The target is a CopG family ribbon-helix-helix protein from Spirochaetales.

Target sequence: MKKIVVGIRIDEYLRDKLQKLAKSEGKTLSSYISEKIEDSISETERIDLLVRNMYEEVLKLGDMLSLMMGFNTETYATMISRISVDFTEAQLKASKERRNGVLKGLRKYLRETNERLNEGANVWIGEKDISEMESIH

Starting binder sequence: SKKEYKKIFDLSDKIFDAIDEGDDDDVEDLLAELQEIIDDTDDDDVKEVAGNDLVFLKKLHKIFKKVRKLRKIEDKR

Predicted structure:
Amino acid sequence: MKKIVVGIRIDEYLRDKLQKLAKSEGKTLSSYISEKIEDSISETERIDLLVRNMYEEVLKLGDMLSLMMGFNTETYATMISRISVDFTEAQLKASKERRNGVLKGLRKYLRETNERLNEGANVWIGEKDISEMESIH
Amino acid sequence: SKKEYKKIFDLSDKIFDAIDEGDDDDVEDLLAELQEIIDDTDDDDVKEVAGNDLVFLKKLHKIFKKVRKLRKIEDKR
Repeated sequence: MKKIVVGIRIDEYLRDKLQKLAKSEGKTLSSYISEKIEDSISETERIDLLVRNMYEEVLKLGDMLSLMMGFNTETYATMISRISVDFTEAQLKASKERRNGVLKGLRKYLRETNERLNEGANVWIGEKDISEMESIH
Repeated sequence: SKKEYKKIFDLSDKIFDAIDEGDDDDVEDLLAELQEIIDDTDDDDVKEVAGNDLVFLKKLHKIFKKVRKLRKIEDKR
């Protein structure tokens, strides 16, 4: 691998601390800094892979959520039809809006998560099915 | 009965809120209450409605827990 020289500006305290740490490992300052930068990049790449794998799992759960939203809409409508007039129309509307707010928040998060991958994939998994839930009512 | 449907409705709203707030222990307690309604009722319609709601809420809770785990991983980046 071809190595190049890159200049950086650091304060004297940080330089002195890094020199002490490098000496304690039997390394030059340059070698110690290069190693720490490489380690940090490798950790970032590992975290990115973990996040990507989690996004794929969340997409699968989003598919399951999509199927369940139709089911929940029917269950909610059944509950409303069976409840006596003890609830006002305003109370029932508030409950519906609250439930929709929770689900829309989850859909928004899943959509934003997929956009971070940003490889042309337009994955909305919760968005479409949450909209179908709303239209059923 | 109407009292049973009202109890299911109120409980379902509380479970939704607990899931959204991320209070996993409260969610589990409230889900257990919903299960008790299912187990105790002699009304087949109540049993079906509460059962369907329970299945949905358990799955929703699982999704929210996964989302929280994902957010913690993102915060490390």

All structures and binding outcomes described here were computed, not measured.

## Round 1: R77->N

The binder's C-terminal R77 rested against target V51. The binder bearing R77->N was predicted to perform like the starting design, which remained the current lead. Asparagine only grazed target L50, and contacts elsewhere with target R82 and T78 lapsed, apparently at little cost.

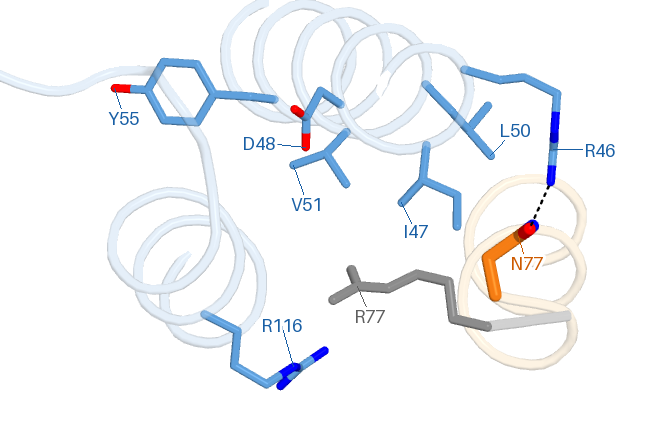
R77->N near target L50 and V51, with the old side chain gray, the new one orange and target residues blue. Throughout, dashed lines are the polar contacts of just the one model drawn; the text goes by what most predictions agree on, which may be fewer bonds.

## Round 2: L70->G

L70, in binder helix 3, packed against target M54. Probably, L70->G left the binder binding less tightly. The variant could not be placed reliably on the target. Glycine removes a hydrophobic side chain and tends to destabilize helices, and either effect may have contributed.

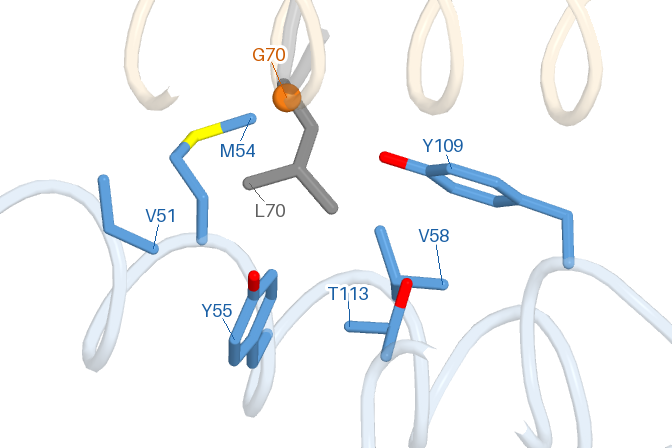
L70->G, overlaid on the earlier design's pose, near target V51, M54 and Y55.

## Round 3: D53->E

D53, in binder helix 3, lay against target T75. With D53->E, binding would probably be unchanged, so aspartate stayed. The longer glutamate formed a hydrogen bond to target N72 and a salt bridge with R99, gains perhaps offset by the cost of desolvating and ordering it.

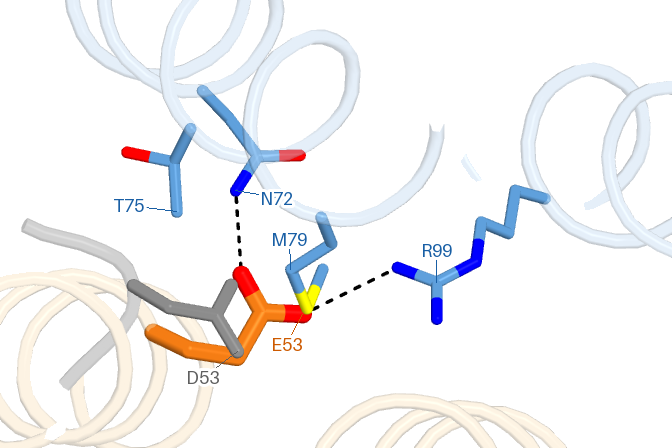
D53->E with target N72, T75 and R99.

## Round 4: F16->A

F16, in binder helix 1, packed against target R99, V102 and L103. The binder bearing F16->A underperformed the current lead in the prediction. No dependable binding mode emerged, plausibly because a methyl group could not cover the surface occupied by the ring.

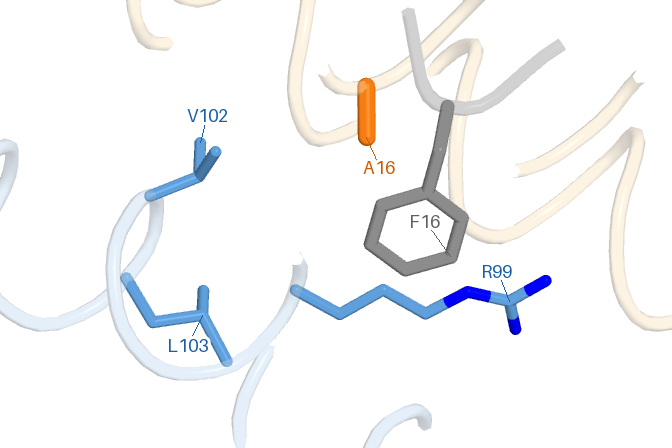
F16->A with target R99, V102 and L103.

## Round 5: R77->Y

Binder R77, which touched target V51, was next replaced by an aromatic residue. Probably, R77->Y left binding just as tight, and it was not adopted. Tyrosine settled against target I47 instead, suggesting that the chain end could exchange one peripheral contact for another.

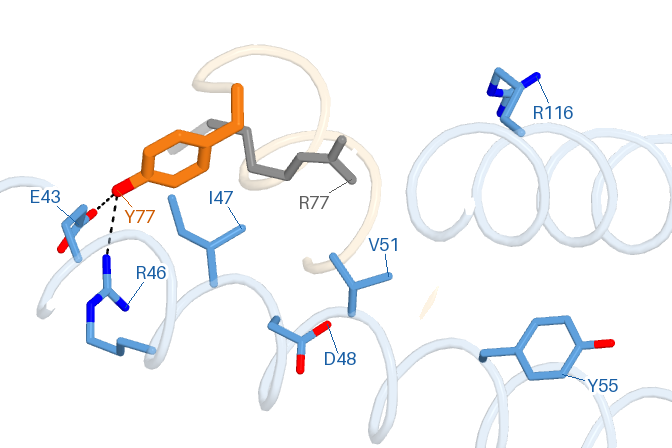
R77->Y with target I47, D48 and V51.

## Round 6: F9->M

F9, in binder helix 1, was surrounded by target Y76, M79, I80, I83, F87 and S95. Making F9->M would probably compromise binding. The modelled complex became uncertain. Although hydrophobic, the slender, flexible methionine presumably filled this pocket less well than a rigid ring.

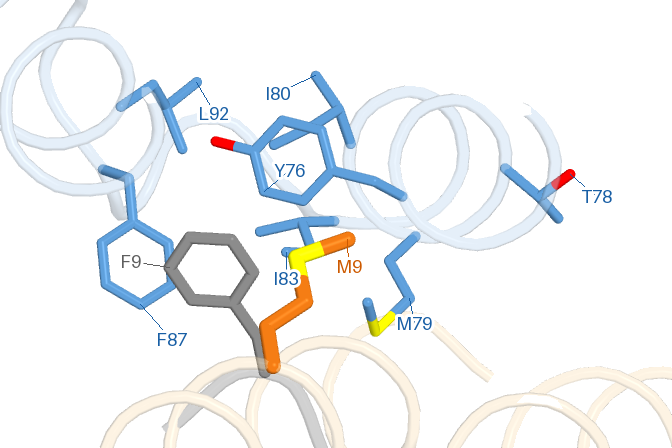
F9->M, overlaid on the earlier design's pose, among target Y76, M79, I80, I83 and F87.

## Round 7: K59->I

K59, in binder helix 3, leaned on target M68. The binder bearing K59->I was predicted to outperform the current lead and replaced it. Isoleucine packed against target M64 and L65, while binder F56 gained contact with target L65 and binder I8 with target M79. This greasy patch likely suited a branched hydrocarbon better than a charged amine.

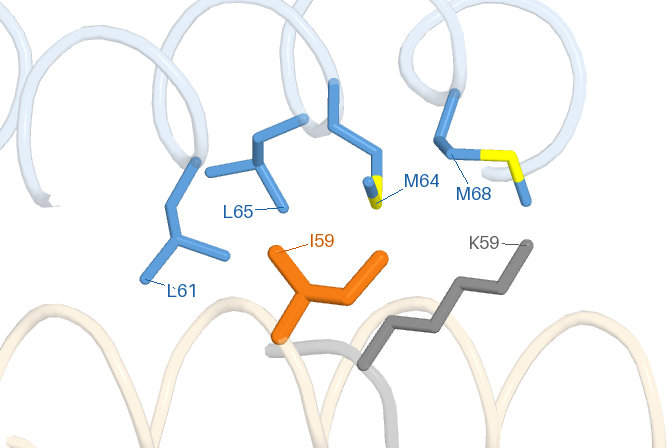
K59->I with target M64, L65 and M68.

## Round 8: F16->Y/V55->A

Binder F16 contacted target R99, V102 and L103, and V55, in binder helix 3, contacted target M68. Probably, F16->Y/V55->A tightened binding, and both substitutions were carried forward.

Tyrosine lay against target R98, R99 and V102, whereas alanine only brushed M68. Binder I59 now reached target M68, and binder D13 packed against target S95. A polar-tipped ring may suit the arginines, and alanine may favor the helix or make room for I59, but neither substitution was tested alone.

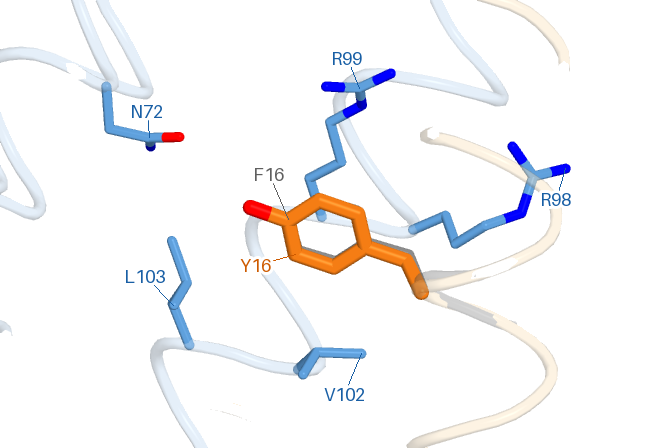
F16->Y with target R98, R99, V102 and L103.

## Round 9: I63->M

I63, in binder helix 3, packed against target L61, L65 and L106. With I63->M, binding would probably be impaired. Methionine kept those partners and added target V58 and L110, but binder D13 and Y16 lost packing against target S95 and R98, respectively. The longer side chain may have shifted the binder's seating.

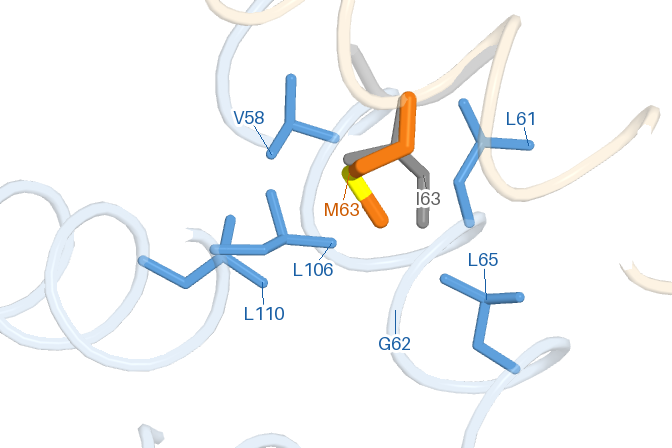
I63->M among target V58, L61, L65, L106 and L110.

## Round 10: Y16->L/L70->F

Binder Y16 lay against target R98, R99 and V102, and binder L70 now touched target V51, M54 and Y55. The binder bearing Y16->L/L70->F was predicted to fall far short of the current lead. Its position on the target was unresolved, and this round alone could not apportion the loss between the substitutions.

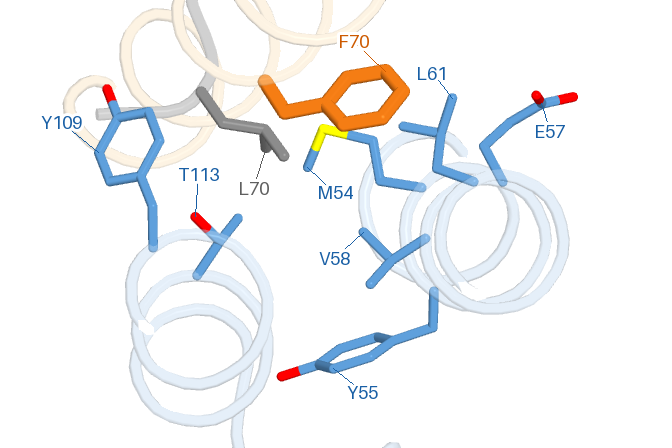
L70->F near target M54, Y55, E57 and V58.

## Round 11: E74->R

E74, in binder helix 3, packed against and hydrogen-bonded to target Y55. Probably, E74->R loosened binding. Arginine lost both interactions and only skimmed target R116. Reversing the charge beside that arginine likely added repulsion to the loss of a hydrogen-bond acceptor.

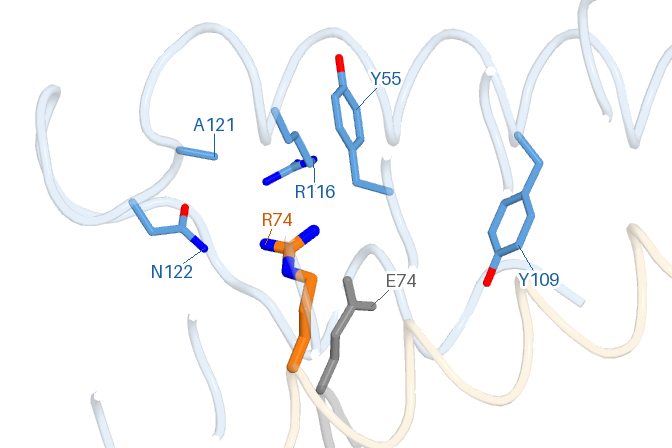
E74->R with target Y55, Y109 and R116.

## Round 12: L70->F

Binder L70, nestled against target V51, M54 and Y55, was now changed on its own. Making L70->F would probably compromise binding. The ring contacted target M54, E57 and V58, abandoning V51 and Y55, and binder I59 and K66 each lost a contact. Phenylalanine seemed too bulky for the leucine's site. The larger predicted loss in round 10 suggested that Y16->L had also been harmful.

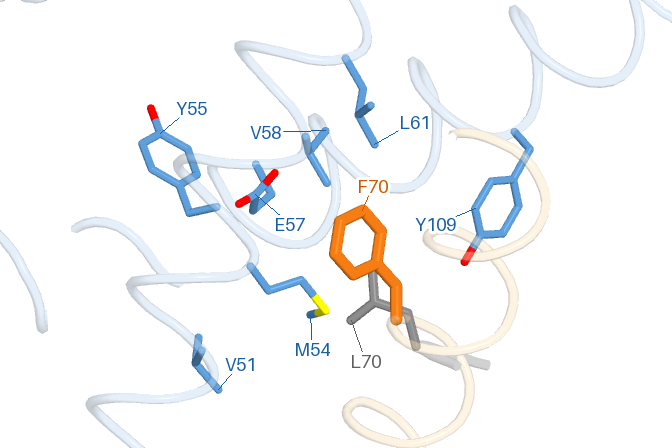
L70->F with target V51, M54, Y55, E57 and V58.

## Round 13: D45->E

D45, in binder helix 3, had no stable target contact in the current lead, although it had paired with target R82 in the starting design. The binder bearing D45->E was predicted to outperform the current lead by a wide margin and succeeded it.

Glutamate formed a salt bridge with target R82, probably because its extra methylene brought the carboxylate within easier reach. Binder Y5, L60 and F64 also gained packing against target M79, L106 and Y109, respectively, suggesting better seating overall.

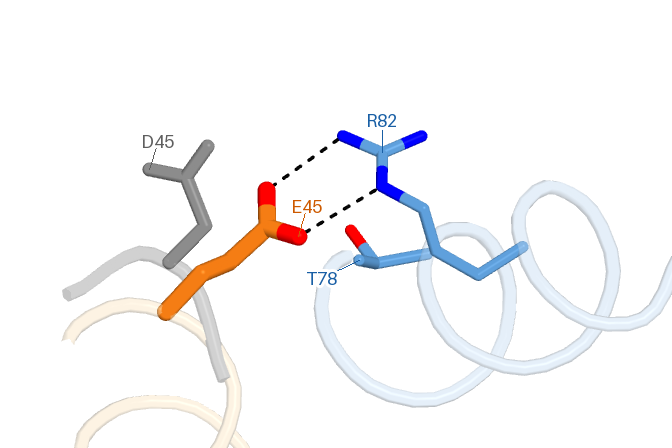
D45->E with target T78 and R82.

## Round 14: I63->M

Binder I63, still against target L61, L65 and L106, was substituted again, now alongside E45. Probably, I63->M left this binder binding much less tightly. Methionine additionally reached target G62 and L110, but binder L60 and F64 lost their new contacts with target L106 and Y109. As in round 9, its greater reach seemed to disturb packing elsewhere.

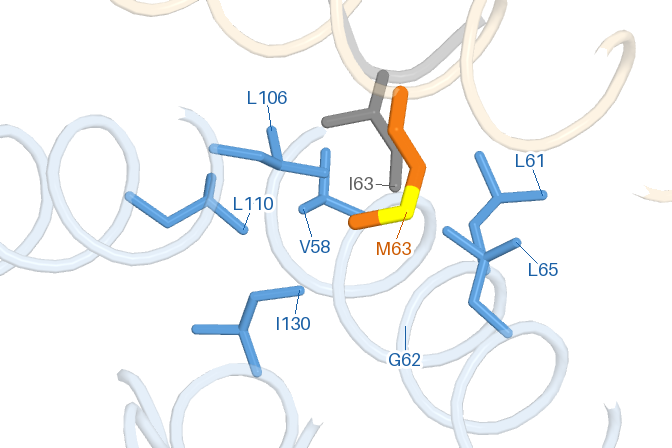
I63->M among target L61, G62, L65, L106 and L110.

## Round 15: V49->D

V49, in binder helix 3, packed against target T78 and M79. With V49->D, binding would probably be unaffected, and valine was retained. Aspartate touched target T75 instead. The site may be exposed enough to tolerate a charge.

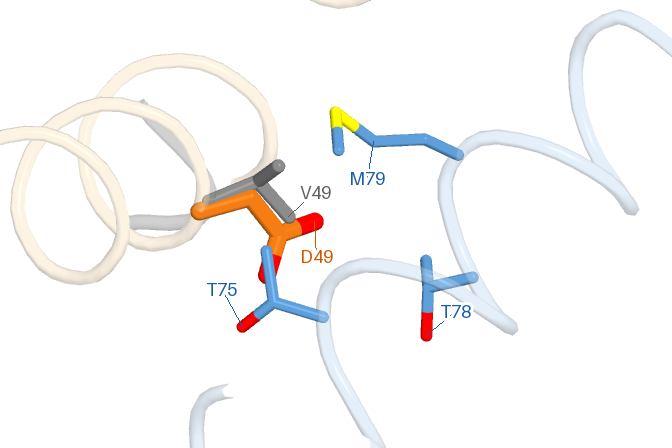
V49->D with target T75, T78 and M79.

## Round 16: I19->V/D20->E

In binder helix 1, I19 made no lasting target contact, and D20 touched target V102. The binder bearing I19->V/D20->E was predicted to underperform the current lead. Valine stayed clear of the target and glutamate still touched V102, but binder Y5, D17 and L60 lost packing against target M79, R98 and L106. The local contacts did not explain this, and neither substitution could be singled out.

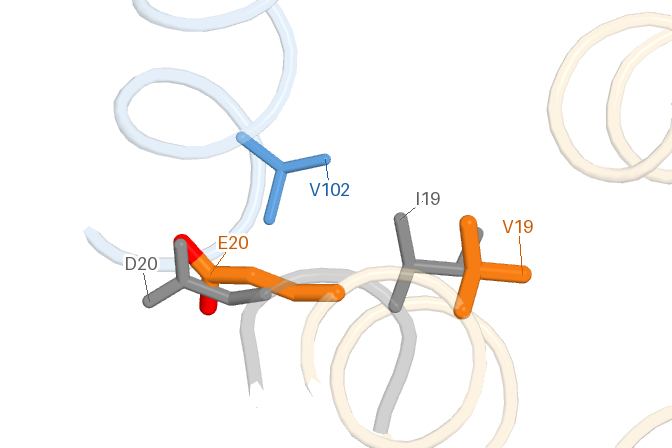
I19->V/D20->E near target V102.

## Final design and target preferences

The best design, from round 13, carried F16->Y/D45->E/V55->A/K59->I. Its interface was modelled with confidence, and it was predicted to bind far better than the starting design.

Final binder sequence: SKKEYKKIFDLSDKIYDAIDEGDDDDVEDLLAELQEIIDDTDDDEVKEVAGNDLAFLKILHKIFKKVRKLRKIEDKR

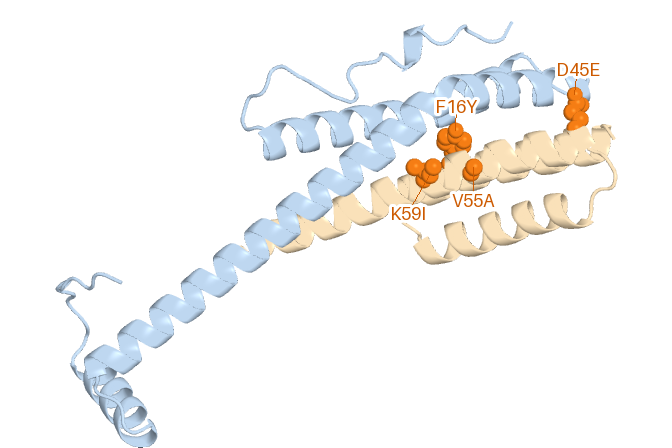
The final complex, with the target pale blue, the binder pale orange and side chains differing from the start as orange spheres.

The predictions favored two aromatic anchors on binder helix 1: phenylalanine at 9, in the pocket around target Y76, I80 and F87, and tyrosine or phenylalanine at 16, against target R99 and V102. On helix 3, they favored branched aliphatic residues: isoleucine at 59 and 63 for the target surface around L61 and L65, and leucine at 70 beside target M54. Binder F56, L60, F64 and V67 extended this hydrophobic face but were not varied.

Acidic residues complemented the target's arginines, with glutamate preferred at binder position 45 for R82 and at 74 for R116 and Y55. Binder D13 and D17, also unvaried, formed salt bridges with target R98, and D13 with R99 as well. Binder positions 49, 53 and 77 tolerated the substitutions tried. The predictions argued against non-aromatic residues at 9 or 16, methionine at 63, glycine or phenylalanine at 70, and arginine at 74.